# Design review: a minibinder against HslV

The target was the ATP-dependent protease subunit HslV from Leptospira interrogans: MPENKIRSTTILCVRKNGKVAIGGDGQVSMGNTVMKNTAKKIRRLYDGKILSGFAGSAADAFTLFELFEKKVQEFGGSLSRSAVELAREWRTDRMLRRLEALLIVADKEESFLISGTGDVISPDEGVIAIGSGGNYALAAARALYDHTNLSPKEIVESSMKIAADICIYTNNHITLEEIL

The starting design was a 94-residue minibinder: SPLAIAANDPDVKEMANIVAKTFKKLAKSFNPTESQLKILQILFAAIMQNIVEVGADVLSSGLSSKEKKEIFKELAKKYPKRVKKIFKDVLALQ

A model of the two together, with the target as the first chain:
Amino acid sequence: MPENKIRSTTILCVRKNGKVAIGGDGQVSMGNTVMKNTAKKIRRLYDGKILSGFAGSAADAFTLFELFEKKVQEFGGSLSRSAVELAREWRTDRMLRRLEALLIVADKEESFLISGTGDVISPDEGVIAIGSGGNYALAAARALYDHTNLSPKEIVESSMKIAADICIYTNNHITLEEIL
Amino acid sequence: SPLAIAANDPDVKEMANIVAKTFKKLAKSFNPTESQLKILQILFAAIMQNIVEVGADVLSSGLSSKEKKEIFKELAKKYPKRVKKIFKDVLALQ
């Protein structure tokens, strides 16, 4: 395993039948060493109307969550406009550009993946995943979405557990939030 | 590409073969429903991708050939246990 590479939390967001849930694990690793098992990368913002999750270092999480919430306040709760403006500032700010991180945000109506390269992506079919175990969480969530009647919360719970079983950078200390 | 090199590496192929045999054995033993099997096949593909990605990381490391072989041996022991746990988790779903 690459030494000194920080591998961070896996985040999964599922939207189905008008409901949305987001989950994240607590693991942070440097190379093969687990540095933390209880990192909190999921937050409710804007009086609980917005769910968010960050994959990256804990220090960077504080900065990005604060900046995003400021954008949301400035733009009257508009998730899409706030996501676009965050992506723009993230791409152009000298200090923020260095972040190897991704952010998921969701409200009652929309979900977005936001990157430091200026990307704002909404999912075609209600599932977004990021982080070291993101591809495994996505595969599990897509499979459960298409082949079961589980709610978004249940899909997130089961998919994050499965991702932890596949990915050495994902643990079972799951934080979960939802909008009903 | 590093992933293509890893996919053809003998140690990575050995891990993939062990996992494939484990999957087939578990499918026969647990007799999943058609829906459960579709879920498990999607997850099997994800596990195979993980094996190649982990293999690429090990192969590209600065570790000695002896150290790399030891890591591959440990991974070959861990993956079957993880596959079985995933099978049980899927079978416990409604």

The site lay mainly on target helices, where Ala139, Ala140, Ala143, Leu144, Ile162 and Ile166 formed a hydrophobic surface, joined by the more polar Tyr136, His147, Lys161 and Asp165. The binder met it with helices 3 and 4.

Each round made one edit to the reference, meaning the best binder so far. All structures and binding effects here were predicted by computation, and none is an experimental finding.

## The binder's periphery

In round 1, the Lys24Pro variant's affinity was estimated to be close to that of the reference, and the edit was not kept. Neither residue made steady target contact from this position in helix 2. Proline usually strains a helix, but no penalty was evident.

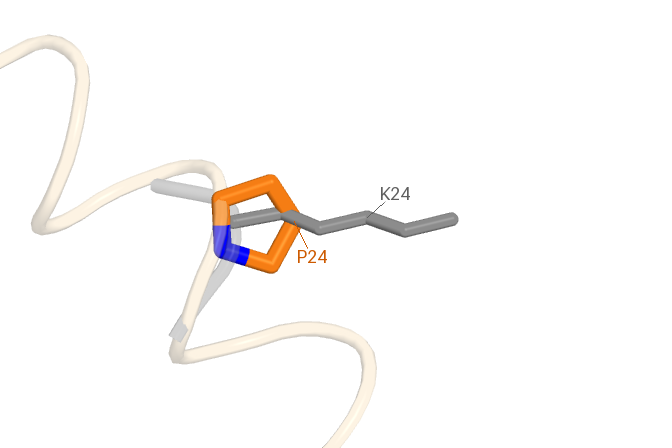
Lys24Pro, with the old side chain gray and the new one orange; target residues, blue in close-ups, are too distant to appear. These views use one predicted model apiece and draw its polar contacts as dashes; some don't hold up in repeat predictions, and the text doesn't count them.

In round 2, Ser61Phe made the predicted interaction weaker and was dropped. The loop serine had no lasting target contact, and phenylalanine only grazed target Asn32. The large ring may have been left exposed with little packing in return.

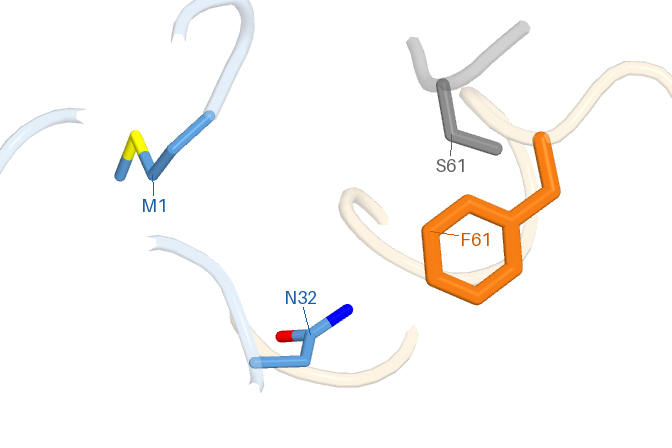
Ser61Phe, with target Met1 and Asn32.

## The helical face, from target Ile166 to His147

Once Ile86Gln was made in round 3, the modelled interaction was severely undermined. Isoleucine on helix 4 had rested against target Ile162, Asp165 and Ile166, whereas the glutamine variant could not be placed reliably. Burying a polar amide against two isoleucines was probably costly, and the binder retained Ile86.

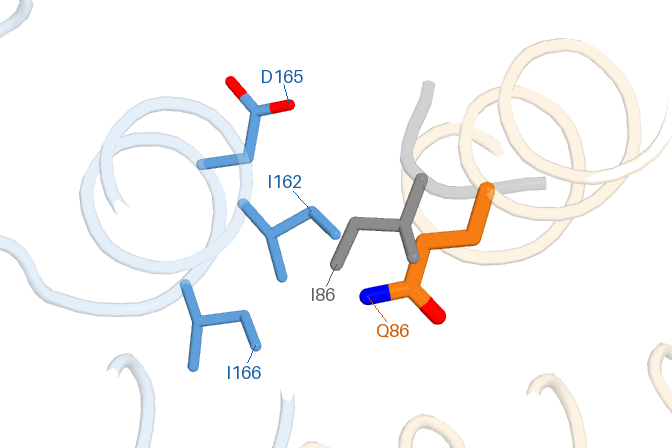
Ile86Gln, with target Ile162, Asp165 and Ile166.

Incorporating Lys38His in round 4 was predicted to reduce affinity, so lysine stayed. Both side chains lay against target His147 from helix 3, and the contacts alone did not explain the loss.

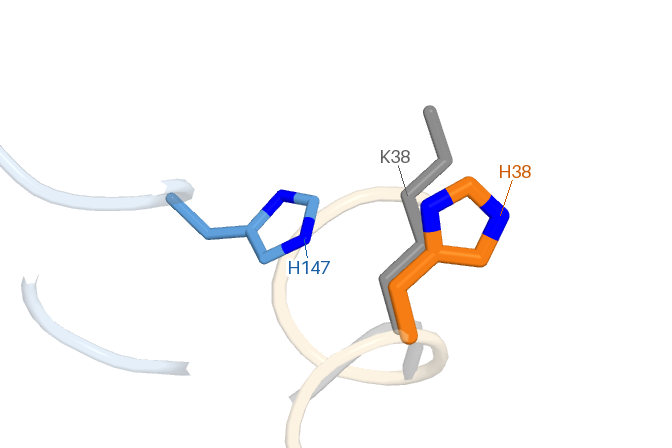
Lys38His, with target His147.

Following Lys38Met in round 5, the complex was computed to be about equally stable, and the reference stood. Methionine preserved the contact with target His147. Together with the histidine result, this suggested that a long, flexible chain mattered more here than a positive charge.

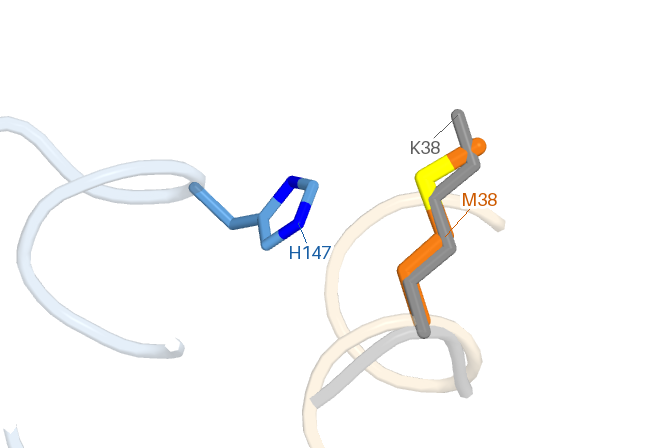
Lys38Met, with target His147.

## Target Asp165, Tyr136 and the end of binder helix 3

In round 6, the Lys85Arg variant's affinity was estimated to be higher, and it became the reference. Like lysine, arginine on helix 4 lay against target Asp165 and formed a salt bridge with it. The contacts were unchanged in kind, but the flat guanidinium group may have paired better with the carboxylate.

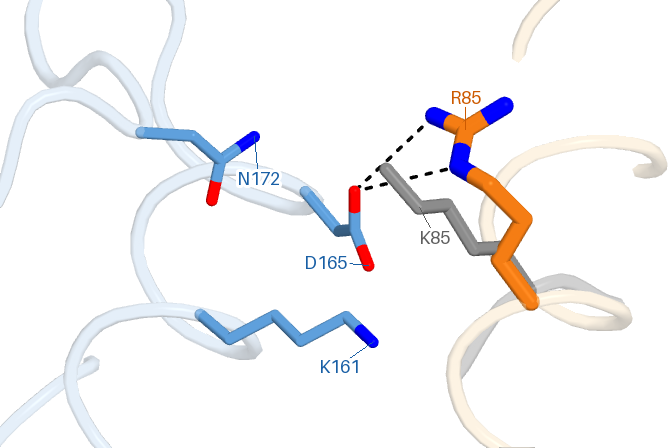
Lys85Arg, with target Lys161, Asp165 and Asn172.

In round 7, Asn50Asp made the predicted interaction far weaker and was rejected. Asparagine on helix 3 had hydrogen-bonded to target Tyr136 and packed against both that ring and target Ile166. The variant had no dependable binding arrangement. Aspartate is similar in size, so its negative charge or lack of a hydrogen-bond donor was the likely problem.

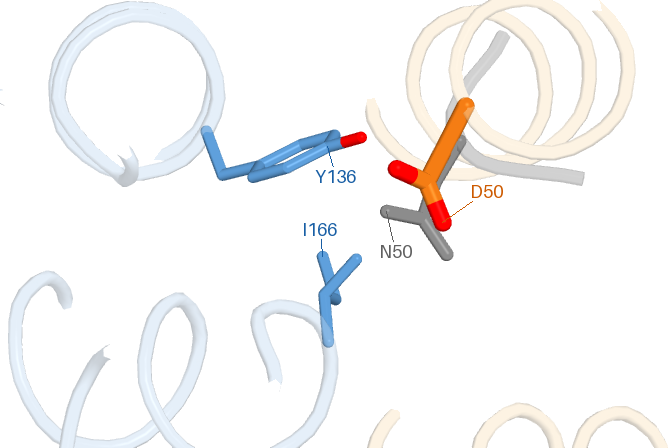
Asn50Asp, with target Tyr136 and Ile166.

Once Ser60Gly was made in round 8, the modelled interaction remained much as in the reference. Neither residue engaged the target steadily from the end of helix 3, and serine was retained.

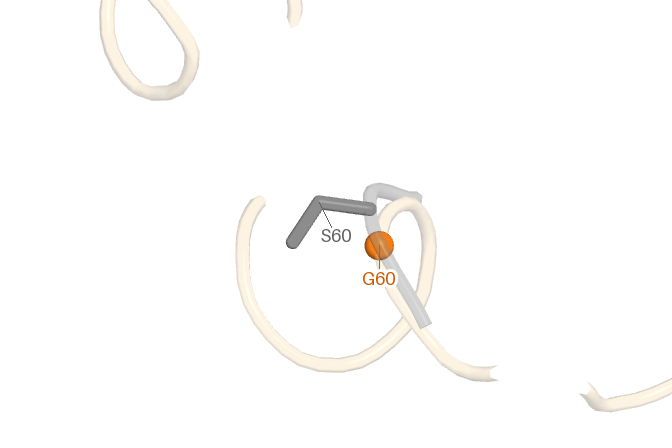
Ser60Gly, with no target residue near enough to draw.

Incorporating Arg85His in round 9 was expected to reduce affinity. Histidine still touched target Asp165 but lost the salt bridge, as might be expected of a shorter, mostly neutral side chain. Positive charge thus appeared useful here, and arginine stayed.

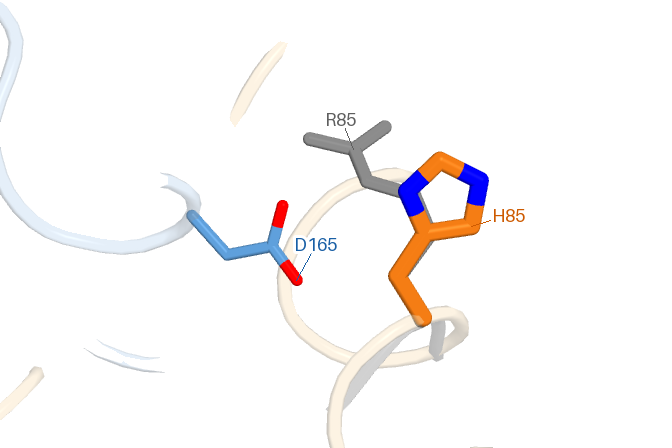
Arg85His, with target Asp165.

## The hydrophobic surface, its borders and a binder loop

Following Ile39Met in round 10, the complex was predicted to be far less stable, and the edit was discarded. Isoleucine on helix 3 had fitted against target Ala143, Leu144 and His147, while methionine left the binder's placement uncertain. Both are hydrophobic, so the compact, branched shape probably mattered.

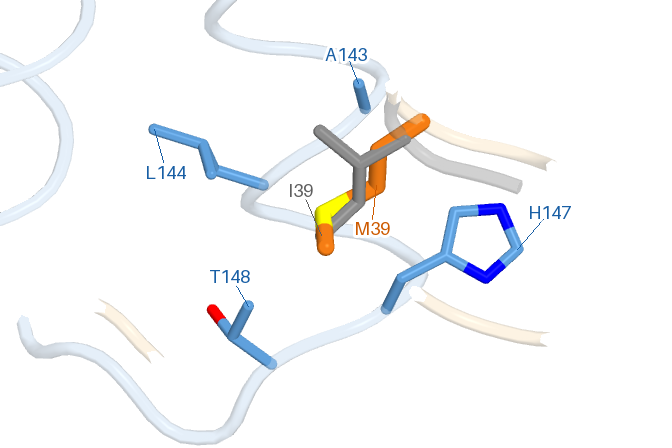
Ile39Met, with target Ala143, Leu144, His147 and Thr148.

In round 11, the Leu63Lys variant's affinity was estimated to exceed that of the reference, and the edit was carried forward with Lys85Arg. This loop position had no steady target contact before or after, so contacts did not account for the gain. Lysine may simply have suited a solvent-facing position better.

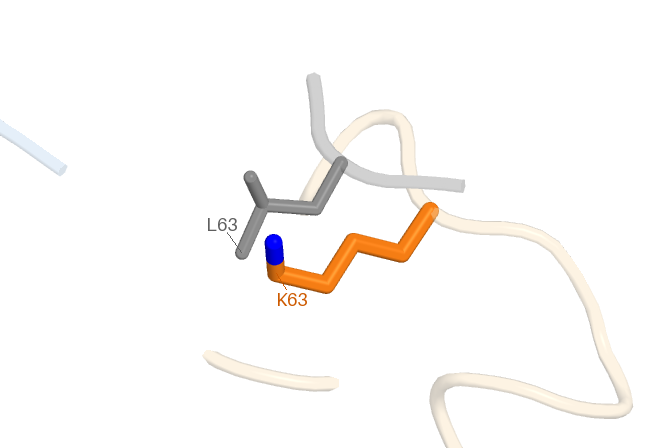
Leu63Lys, with no target residue near enough to draw.

In round 12, Arg82Tyr made the computed interaction far weaker and was not adopted. Arginine on helix 4 had only brushed target Asp165, Ile166 and Ile168, yet the tyrosine variant could not be positioned with confidence. Losing a positive charge near the aspartate, or crowding in a rigid ring, may have cost more than those light contacts implied.

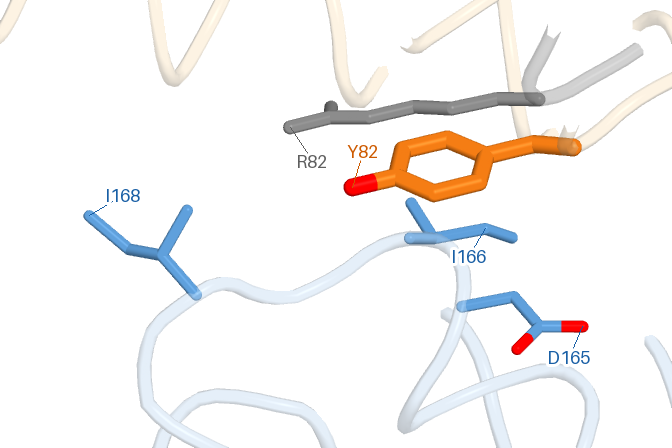
Arg82Tyr, with target Asp165, Ile166 and Ile168.

Once Leu93Arg was made in round 13, the predicted interaction was badly undermined, so leucine stayed. From helix 4 it had nestled against target Leu144 and Leu150. Arginine met target Ser158 instead, and binder Asp89 lost its packing against target Lys161. The charged group seemed a poor match for the leucine patch.

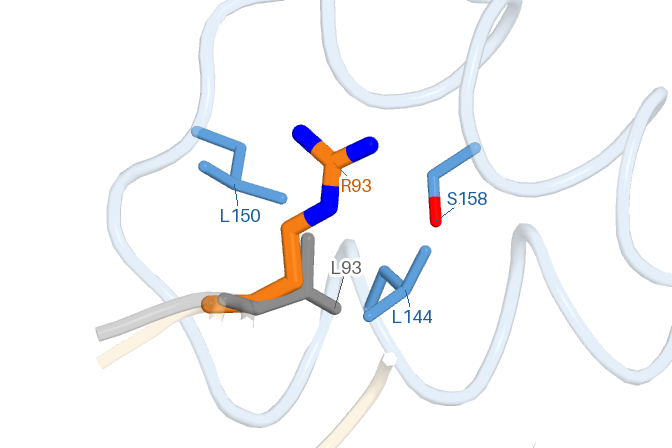
Leu93Arg, with target Leu144, Leu150 and Ser158.

## Around target Ile166 and the binder's outer positions

Incorporating Asn50Arg in round 14 was predicted to boost affinity, and the variant became the reference. Arginine gave up the hydrogen bond to target Tyr136, kept the packing against target Tyr136 and Ile166, and reached target Cys167.

Elsewhere, binder Tyr79 gained a hydrogen bond to the backbone of target Ile166, and binder Arg82 bonded to the backbones of target Ala164 and Asp165. Binder Ile86 stopped packing against target Ile166. The benefit may therefore have come from both the longer reach and a resettling of helix 4.

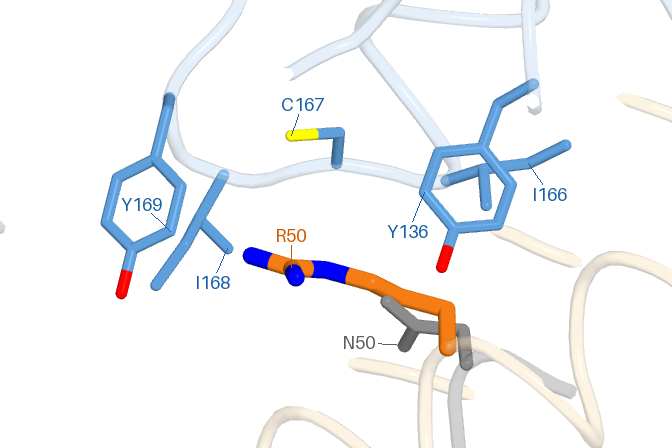
Asn50Arg, with target Tyr136, Ile166, Cys167, Ile168 and Tyr169.

Following Lys84Glu in round 15, the modelled complex was about as stable as before, and the edit was left out. Neither residue held a target contact, which probably explained why charge reversal was tolerated right beside binder Arg85.

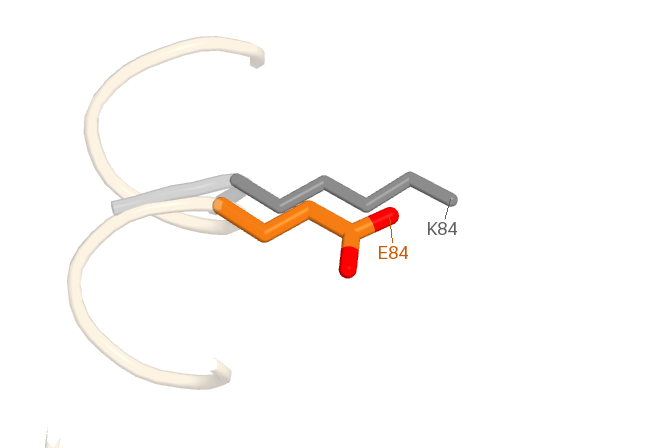
Lys84Glu, with no target residue near enough to draw.

In round 16, Ser60Gly was tried on the updated reference, and its estimated affinity was again similar. The position still lacked steady target contact with either residue, and serine remained.

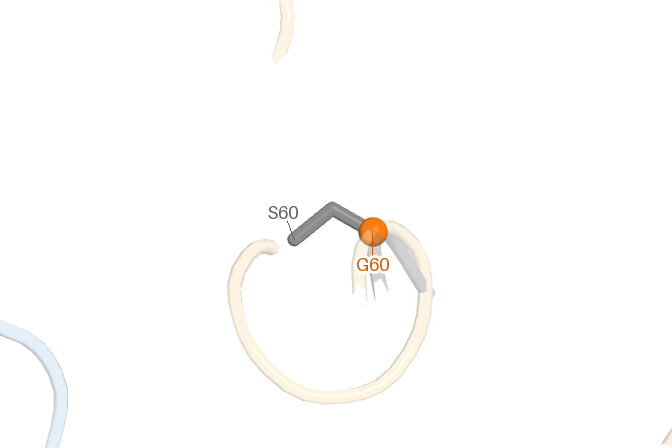
Ser60Gly, again with no target residue close enough to appear.

In round 17, Arg50Asp made the predicted interaction much weaker, and arginine was kept. Its packing against target Tyr136, Ile166 and Cys167 gave way to a complex with no reliable geometry. Aspartate had now fared poorly against both asparagine and arginine, suggesting that a short, negatively charged side chain did not suit this largely nonpolar spot.

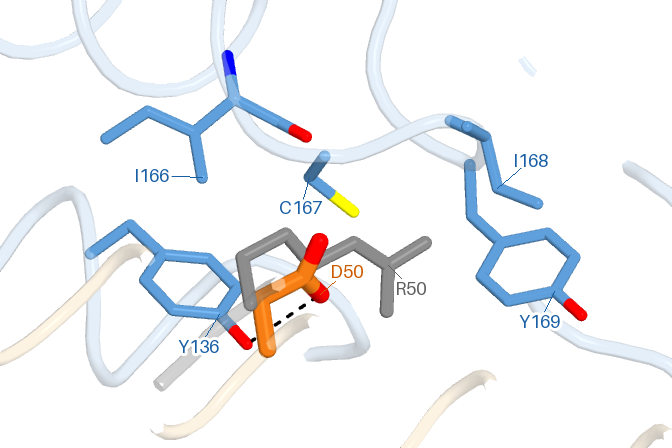
Arg50Asp, with target Tyr136, Ile166, Cys167, Ile168 and Tyr169.

Once Asp57Phe was made in round 18, the computed interaction was essentially preserved, and the reference did not change. Aspartate on helix 3 had no steady partner on the target, whereas phenylalanine lay against target Met1, Lys5 and Ile6. These added contacts brought no clear gain, perhaps because chain ends tend to be mobile.

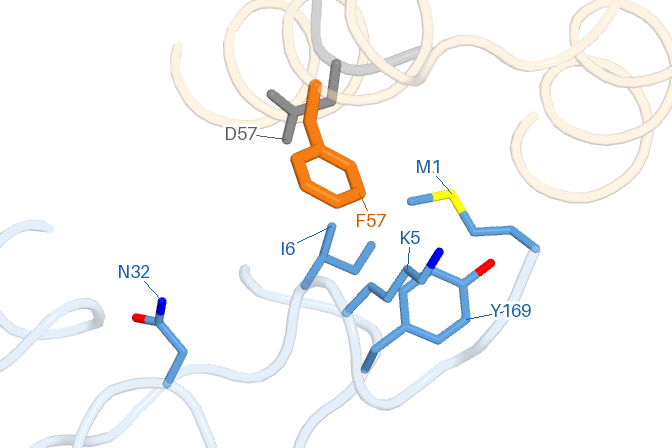
Asp57Phe, with target Met1, Lys5, Ile6, Asn32 and Tyr169.

## The whole interface

The best design carried Asn50Arg + Leu63Lys + Lys85Arg. It was predicted to bind far better than the start, with a confidently modelled interface.

Its sequence was: SPLAIAANDPDVKEMANIVAKTFKKLAKSFNPTESQLKILQILFAAIMQRIVEVGADVLSSGKSSKEKKEIFKELAKKYPKRVKRIFKDVLALQ

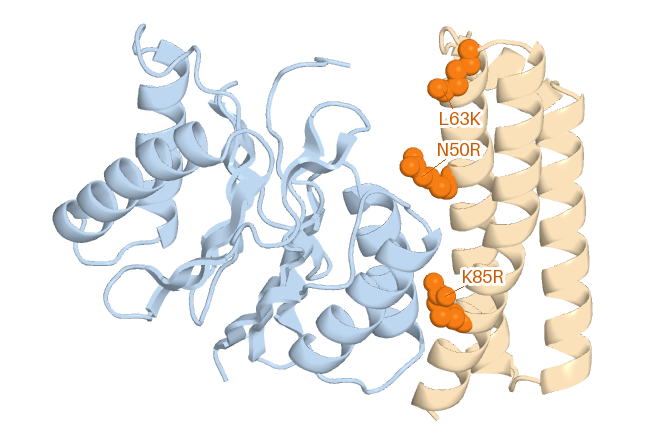
The final complex, with the target pale blue, the binder pale orange and the side chains of Asn50Arg + Leu63Lys + Lys85Arg as orange spheres.

The predictions favored a hydrophobic core of binder Ile39 against target Ala143 and Leu144, binder Ile86 against target Ile162, and binder Leu93 against target Leu144 and Leu150. Binder Ile42, Leu43 and Ile47 completed that core, and binder Ser35, Glu53 and Tyr79 supplied hydrogen bonds, though none of these six was varied.

Around the core, the predictions favored long, positively charged binder side chains: Arg50 across target Tyr136, Ile166 and Cys167, Arg82 bonded to the target backbone, and Arg85 paired with target Asp165. Binder position 38 accepted lysine or methionine, and lysine was preferred to leucine at 63, away from the interface.

The largest predicted losses came from methionine at binder position 39, aspartate at 50, tyrosine at 82, glutamine at 86 and arginine at 93. The predictions also argued against histidine at 38 or 85 and phenylalanine at 61. Overall, they favored keeping the branched aliphatic core intact and seeking gains along its polar edge.